# Fitting a helical minibinder to a HAD hydrolase-like protein

A leucine on a surface loop offers a hydrophobic foothold on the target, a HAD hydrolase-like protein from a Xanthomonadales bacterium. Nearby helices add more leucines and a pair of acidic side chains.

Target sequence: MPAHATRFILLDLDGTLTDPFPGISRCVQYALEQLGTPLPPRENLRKWIGPPLLESFRIYFEQLNLAHSEHLALDLYRERFSSIGLFENAVYPGVPRLLESLQSQDLKLILATAKPVVFARRILNHFGLHTFFHACHGSELDGRRTDKVELLQYILDQESVDAGRSVMIGDRHHDMAAGRYHGMQTIGVTWGYGSGQELLDAGAGQLAASPGELNRLLARSLS

Starting 65-residue minibinder: NSEIEKLKAQIKFLKSAIRYLEARLKEAEKKGDKSYTKKRIKKYLKEKKKLFKKSQKALKKLQKQ

Predicted complex (target, then binder):
């Protein structure tokens, strides 16, 4: 028999359950426009999905040889994001059915996002997805738990999660690396913002190309 | 010339950011806002004004050469 059947499923939000690109990219451009900063083409902002937003702003100001204004830019970003941008979002096809299927199983779904938890909860409520989750965890507005390894440690402690019976699911390298660091199984999803190679390089144990495929992979590990 | 152009771009950026922050502070003071937001605006203004003065001095020095 397998030593440990999966009983905890940790899911990222951005690029895994929902596509946040319209909201994030428009709020980044809003912040930069308010400051009189040159605007990047929106398509170039796809790279900003996943990495800490503060770091992405810092790099951008460095590339432009402009005074460091990443904290101010983040404040401006959040002004639009908190009222408009968080709703400029879409659930990936197949995700609601996946969550319904998992909810019928003897397991706990936990949201594990680097996004501030106050915004993450509002997004889940907006799409009617909140009730699928045993718990929702994210970062704080002051930056705590933005690092995924730190976030997962917090979840392990708060929810009494057994890492050896857990799967971390996400679309970027930091999801795979953090899950592996804590001894969790890892599944990388390729419908988001990270390539399959990025995910494999970061230690993804398996890849899923769709919510349907993910559901099938998880069904095997639940047995 | 490249160094002068970088300073000009920096000064233009700082001027725009300061104008924005001053408008935000004026709006917050009209509402009697004593929140954390008003304190952060004042902090950003102080930082940007200091850099603006430094950049203006640097530009003037290079333009005299």
């Amino acid at each position: 028999m397998p030593a440990h059947a999966t009983r905890f499923i940790l899911l990222d939000l951005d690029g895994t359950l929902t596509d946040p690109f319209p909201g994030i990219s428009r709020c980044v451009q809003y912040a930069l426009e308010q400051l009189g900063t040159p605007l990047p083409p929106r398509e170039n902002l796809r790279k900003w999905i996943g990495p800490p937003l503060l770091e992405s702003f810092r790099i951008y100001f460095e590339q432009l040889n402009l005074a460091h204004s990443e904290h101010l830019a983040l404040d401006l970003y959040r002004e639009r994001f908190s009222s408009i941008g968080l709703f400029e979002n879409a659930v990936y096809p197949g995700v609601p059915r996946l969550l319904e299927s998992l909810q019928s199983q003897d397991l706990k779904l936990i949201l594990a996002t680097a996004k501030p938890v106050v915004f993450a909860r509002r997004i889940l409520n907006h799409f009617g997805l909140h009730t699928f989750f045993h718990a929702c965890h994210g970062s704080e507005l002051d930056g705590r738990r933005t690092d995924k390894v730190e976030l997962l440690q917090y979840i392990l402690d708060q929810e009494s999660v057994d890492a050896g019976r857990s799967v971390m699911i996400g679309d970027r390298h930091h999801d795979m690396a953090a899950g592996r660091y804590h001894g969790m199984q890892t599944i990388g999803v390729t419908w988001g913002y990270g390539s399959g190679q990025e995910l494999l390089d970061a230690g993804a144990g398996q890849l899923a190309a769709s919510p349907g495929e993910l559901n099938r992979l998880l069904a095997r590990s639940l047995s | 010339n490249s160094e002068i152009e970088k300073l000009k771009a920096q000064i233009k950026f700082l001027k725009s950011a300061i104008r924005y922050l001053e408008a935000r502070l004026k709006e917050a003071e009209k509402k009697g806002d004593k929140s954390y937001t008003k304190k952060r605006i004042k902090k950003y203004l102080k930082e940007k004004k200091k850099l603006f003065k430094k950049s203006q001095k640097a530009l003037k020095k290079l333009q005299k050469q």

The loop leucine is target L66. Binder helix 1 runs past it toward target E79, while helix 2 meets the target between H68 and D75. Each mutant is built on the best design so far, called the template. Every structure, and every gain, loss or unchanged result, is computed rather than measured.

## The loop and its neighbouring helices

L51Y scores below the template. On binder helix 2, L51 only grazes target A67, and the mutant cannot be placed reliably. Such a marginal contact does not explain the loss.

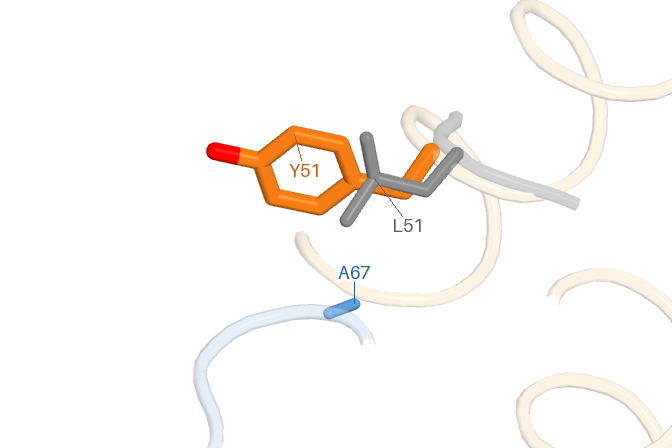
L51Y beside target A67, with the old side chain in gray, the new one in orange and the target in blue. Only one of the repeated predictions is pictured each time, with dashes for its possible hydrogen bonds; some don't hold up in repeat predictions, and the text doesn't count them.

For Y20D, the predicted effect is strongly negative. Y20, on binder helix 1, rests against target Q34 and L76, whereas the mutant finds no convincing binding mode. Aspartate is probably too short and too polar to cover this patch.

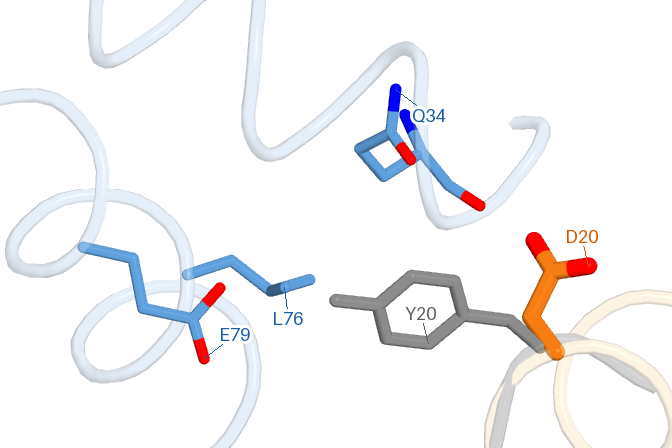
Y20D laid onto the template's pose, with target Q34, L76 and E79.

A9Y+L51Y scores far below the template. Binder A9, on helix 1, brushes target L66, much as L51 brushes target A67. With tyrosine at both positions the binder's placement is uncertain, so contacts cannot apportion the blame.

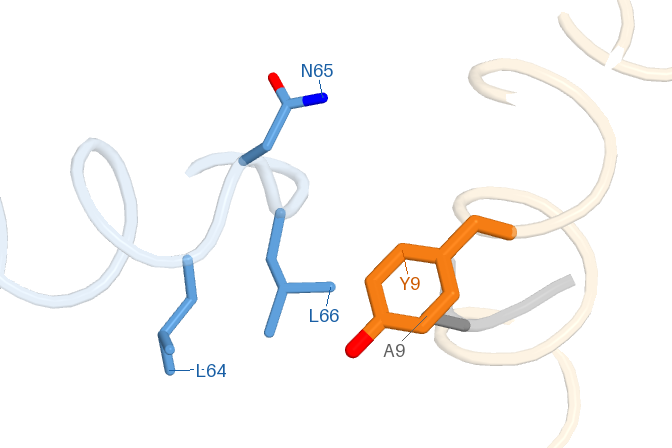
A9Y with target L64, N65 and L66.

With Q10K, predicted affinity is much lower. Q10, on binder helix 1, lies against target L66 and A67 and hydrogen-bonds to the A67 backbone. The mutant yields no dependable complex, suggesting that a neutral amide suits this loop better than a longer, charged side chain.

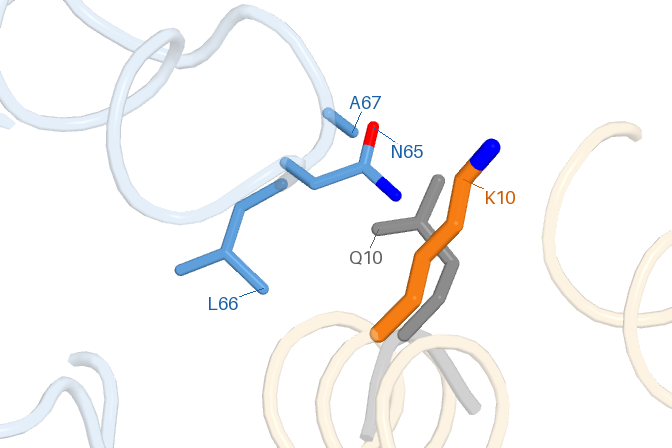
Q10K with target N65, L66 and A67.

The modelled interface deteriorates with R40K+K54E, both on helix 2. Binder R40 forms a salt bridge with target D75 that K40 does not keep here, and position 54 has no lasting contact in either form. Binder S16 and Y44 also lose hydrogen bonds, and Y20 leaves target Q34. This general loosening may explain the result, though neither mutation is isolated.

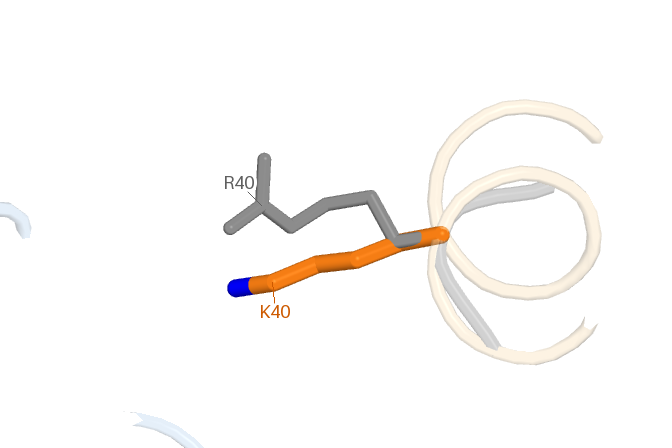
R40K, with the old binder laid onto the new pose and no target residue near enough to draw.

## The surface around target L35 and L66

L14Y+S16H, on helix 1, scores above the template. Binder S16 hydrogen-bonds to the backbone of target L35; H16 bonds instead to the Q34 backbone and lies against L35 and G36. Binder Y14 only skims the target loop, as L14 does, while Q10 moves its hydrogen bond from target A67 to N65. Histidine plausibly helps by combining a polar bond with ring packing, although Y14 may contribute. Both mutations are carried forward.

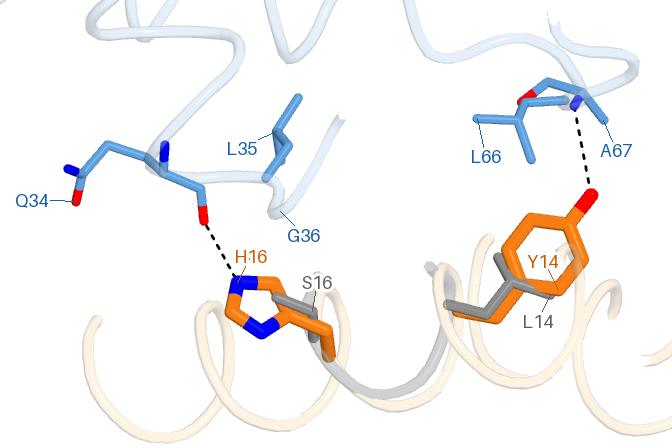
L14Y+S16H with target Q34, L35, G36, L66 and A67.

Predicted affinity is far lower for Y14L+H16N. The restored L14 remains peripheral, and N16 touches target L35 but lacks the histidine's bond to Q34 and contact with G36. Binder Q10 switches back to target A67, and binder Y44 loses a bond to the target H71 backbone. Asparagine seems a poor substitute for the ring, but the reversion could also matter.

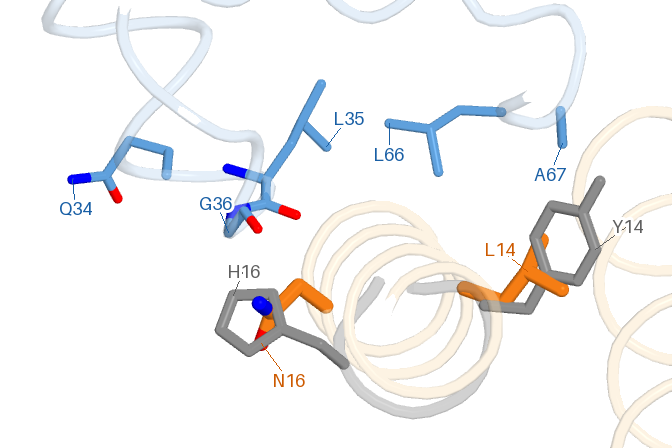
Y14L+H16N with target Q34, L35, G36, L66 and A67.

F13M+Y44M has a large negative predicted effect. F13, on binder helix 1, nestles among target L35, F61, L66 and S69. Y44, on helix 2, covers target H71, L72 and D75 and hydrogen-bonds to D75 and the H71 backbone. The mutant has no reliable placement, perhaps because flexible methionines supply neither flat rings nor a hydroxyl.

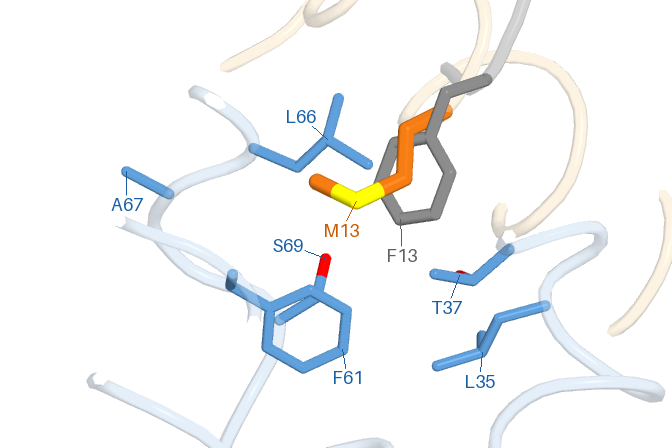
F13M with target L35, T37, F61, L66, A67 and S69.

With A9Y alone, the modelled interface improves. Binder A9 has no persistent contact in this template, whereas Y9 reaches target L66, presumably burying more of that leucine. Binder F13 also gains target T37, while H16 loses target G36. The earlier mutant containing A9Y has a different template and also carries L51Y, so context appears to matter. Y9 joins the template.

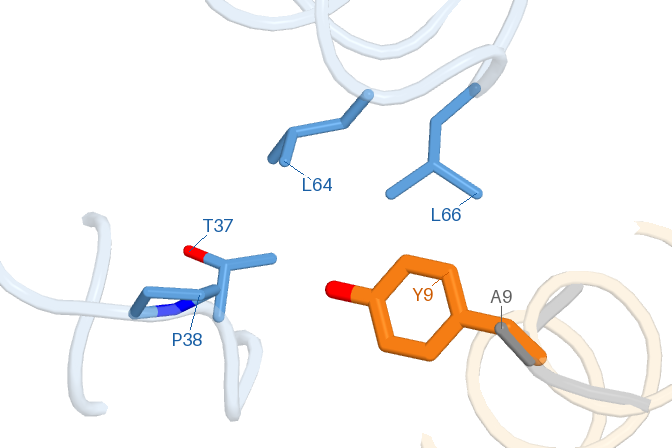
A9Y with target T37, P38, L64 and L66.

## The target's acidic helix and its approach

R24M+K48E scores far below the template. Binder R24, on helix 1, pairs with target E79, and K48, on helix 2, donates a hydrogen bond to the target H68 backbone. No trustworthy complex emerges for the mutant. Removing two positive charges and adding a negative one probably suits this acidic surface poorly.

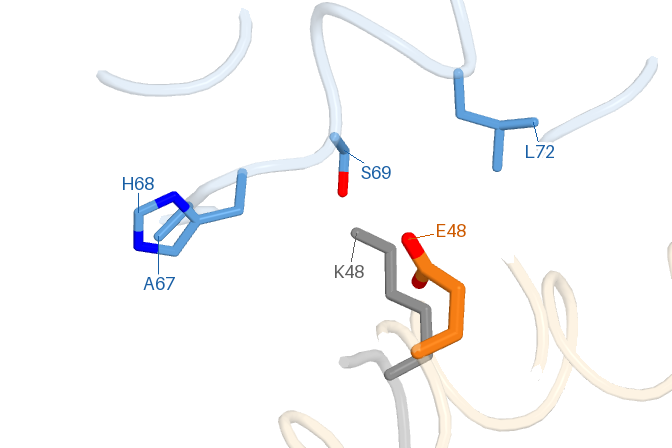
K48E with target A67, H68, S69 and L72.

For Y20L+R40K, predicted affinity is higher. Binder L20 retains the tyrosine's contacts with target Q34 and L76, and K40 this time preserves the salt bridge to target D75. Binder R24 gains hydrogen bonds to target Y30 and Q34, possibly because the smaller leucine leaves room one helical turn away. Taken with Y20D, this suggests that position 20 needs nonpolar bulk but not necessarily a ring. The double mutant becomes the template.

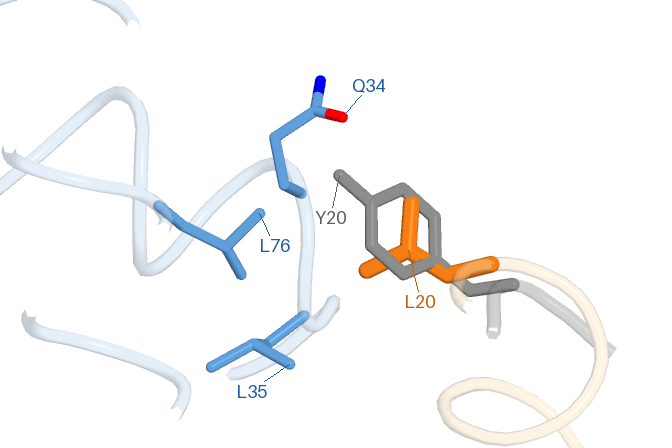
Y20L with target Q34, L35 and L76.

## The rim of the interface

The predicted effect of K48F is about neutral. The binder gives up its hydrogen bond to the target H68 backbone and sets a ring against target S69 and L72. The new packing seems to offset the lost bond, and the template keeps K48.

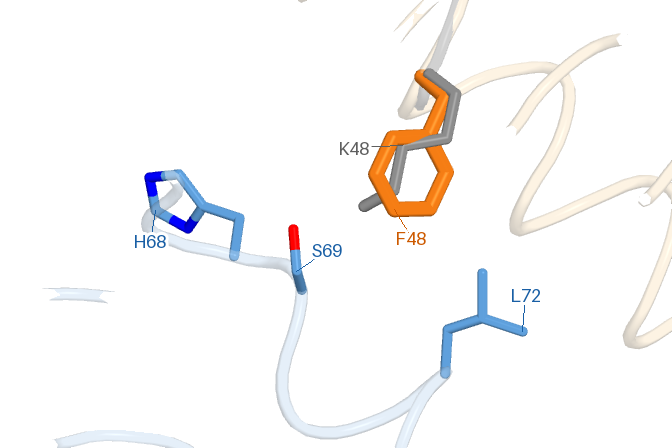
K48F with target H68, S69 and L72.

K6M scores about level with the template and is not retained. Near the start of binder helix 1, lysine and methionine both lean on target N65, so this contact apparently does not need a charge.

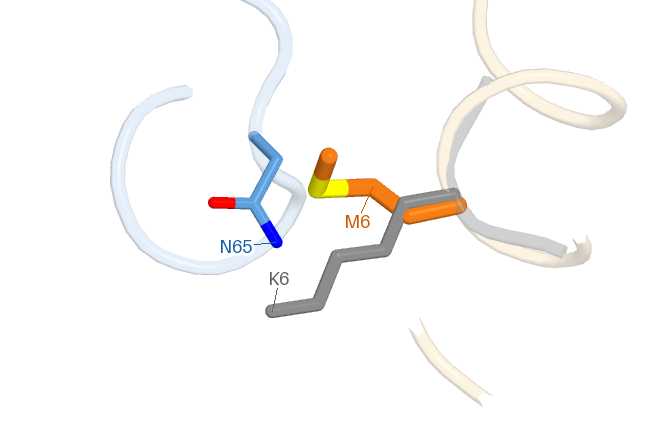
K6M with target N65.

K48F+L51Y leaves predicted affinity essentially unchanged. Binder F48 trades the backbone bond for contact with target L72, Y51 meets target H68 just as L51 now does, and binder L20 slips off target L76. Tyrosine at 51 is tolerated in this setting, but neither mutation is adopted.

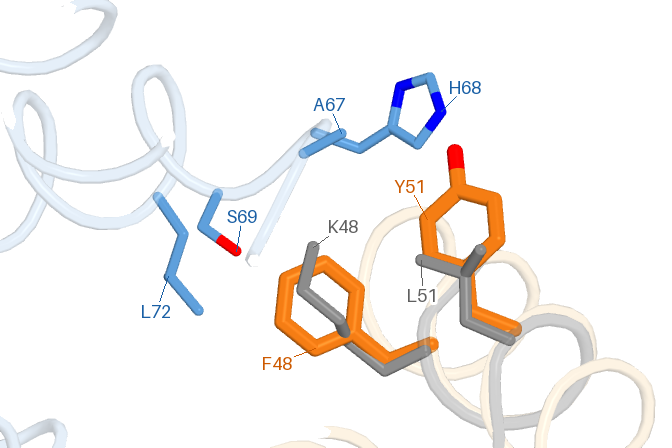
K48F+L51Y with target A67, H68, S69 and L72.

With K6L+H16V, the modelled interface deteriorates sharply. Binder L6 still touches target N65 and V16 still touches target L35, but a valine side chain cannot hydrogen-bond to the Q34 backbone. Binder L51 also loses target H68. Since position 6 accepts methionine, H16V is the likelier cause, although it is not tested alone.

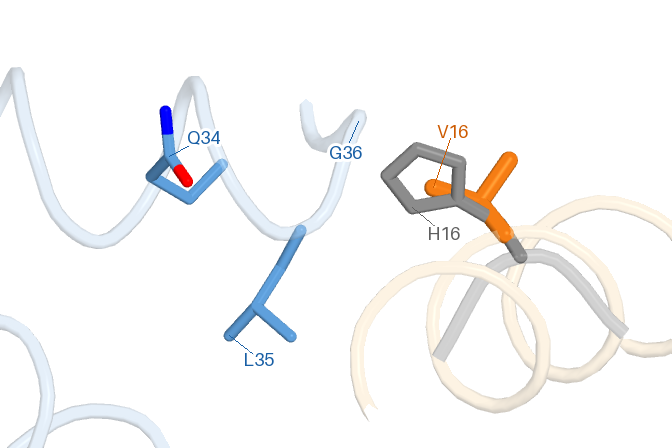
H16V with target Q34, L35 and G36.

## The whole interface

The best design carries A9Y+L14Y+S16H+Y20L+R40K. It scores far above the starting binder, and its interface is predicted with confidence.

Final sequence: NSEIEKLKYQIKFYKHAIRLLEARLKEAEKKGDKSYTKKKIKKYLKEKKKLFKKSQKALKKLQKQ

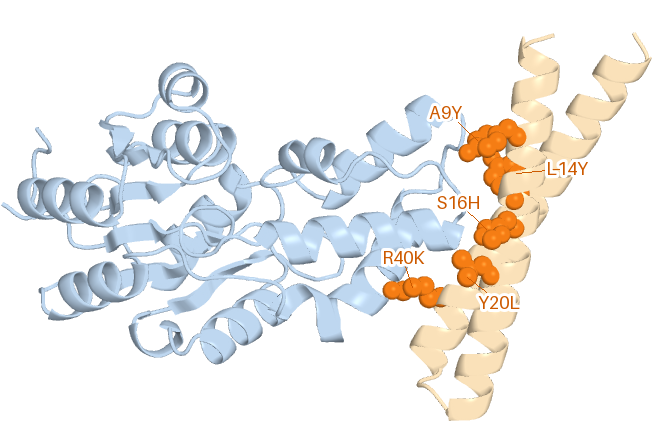
The final complex, with the target in pale blue, the binder in pale orange and side chains that differ from the start as orange spheres.

The predictions favor a hydrophobic stripe along binder helix 1: Y9 on target L66, F13 between target L35 and L66, and L20 and L21 on target L76 and L72. Beside it, they favor polar side chains that reach the target's backbone, with Q10 bonding to target N65 and H16 to target Q34. On the acidic side, binder R24 pairs with target E79, while a basic residue at 40 and the tyrosine at 44 engage target D75.

Binder positions 6 and 48 tolerate certain hydrophobic replacements, whereas tyrosine at 51 brings no predicted gain and can be costly. The predictions argue against aspartate at 20 and lysine at 10. On the less direct evidence of paired mutations, they also discourage replacing H16 with asparagine or valine, removing the F13 and Y44 rings together, and making the binding face more negative.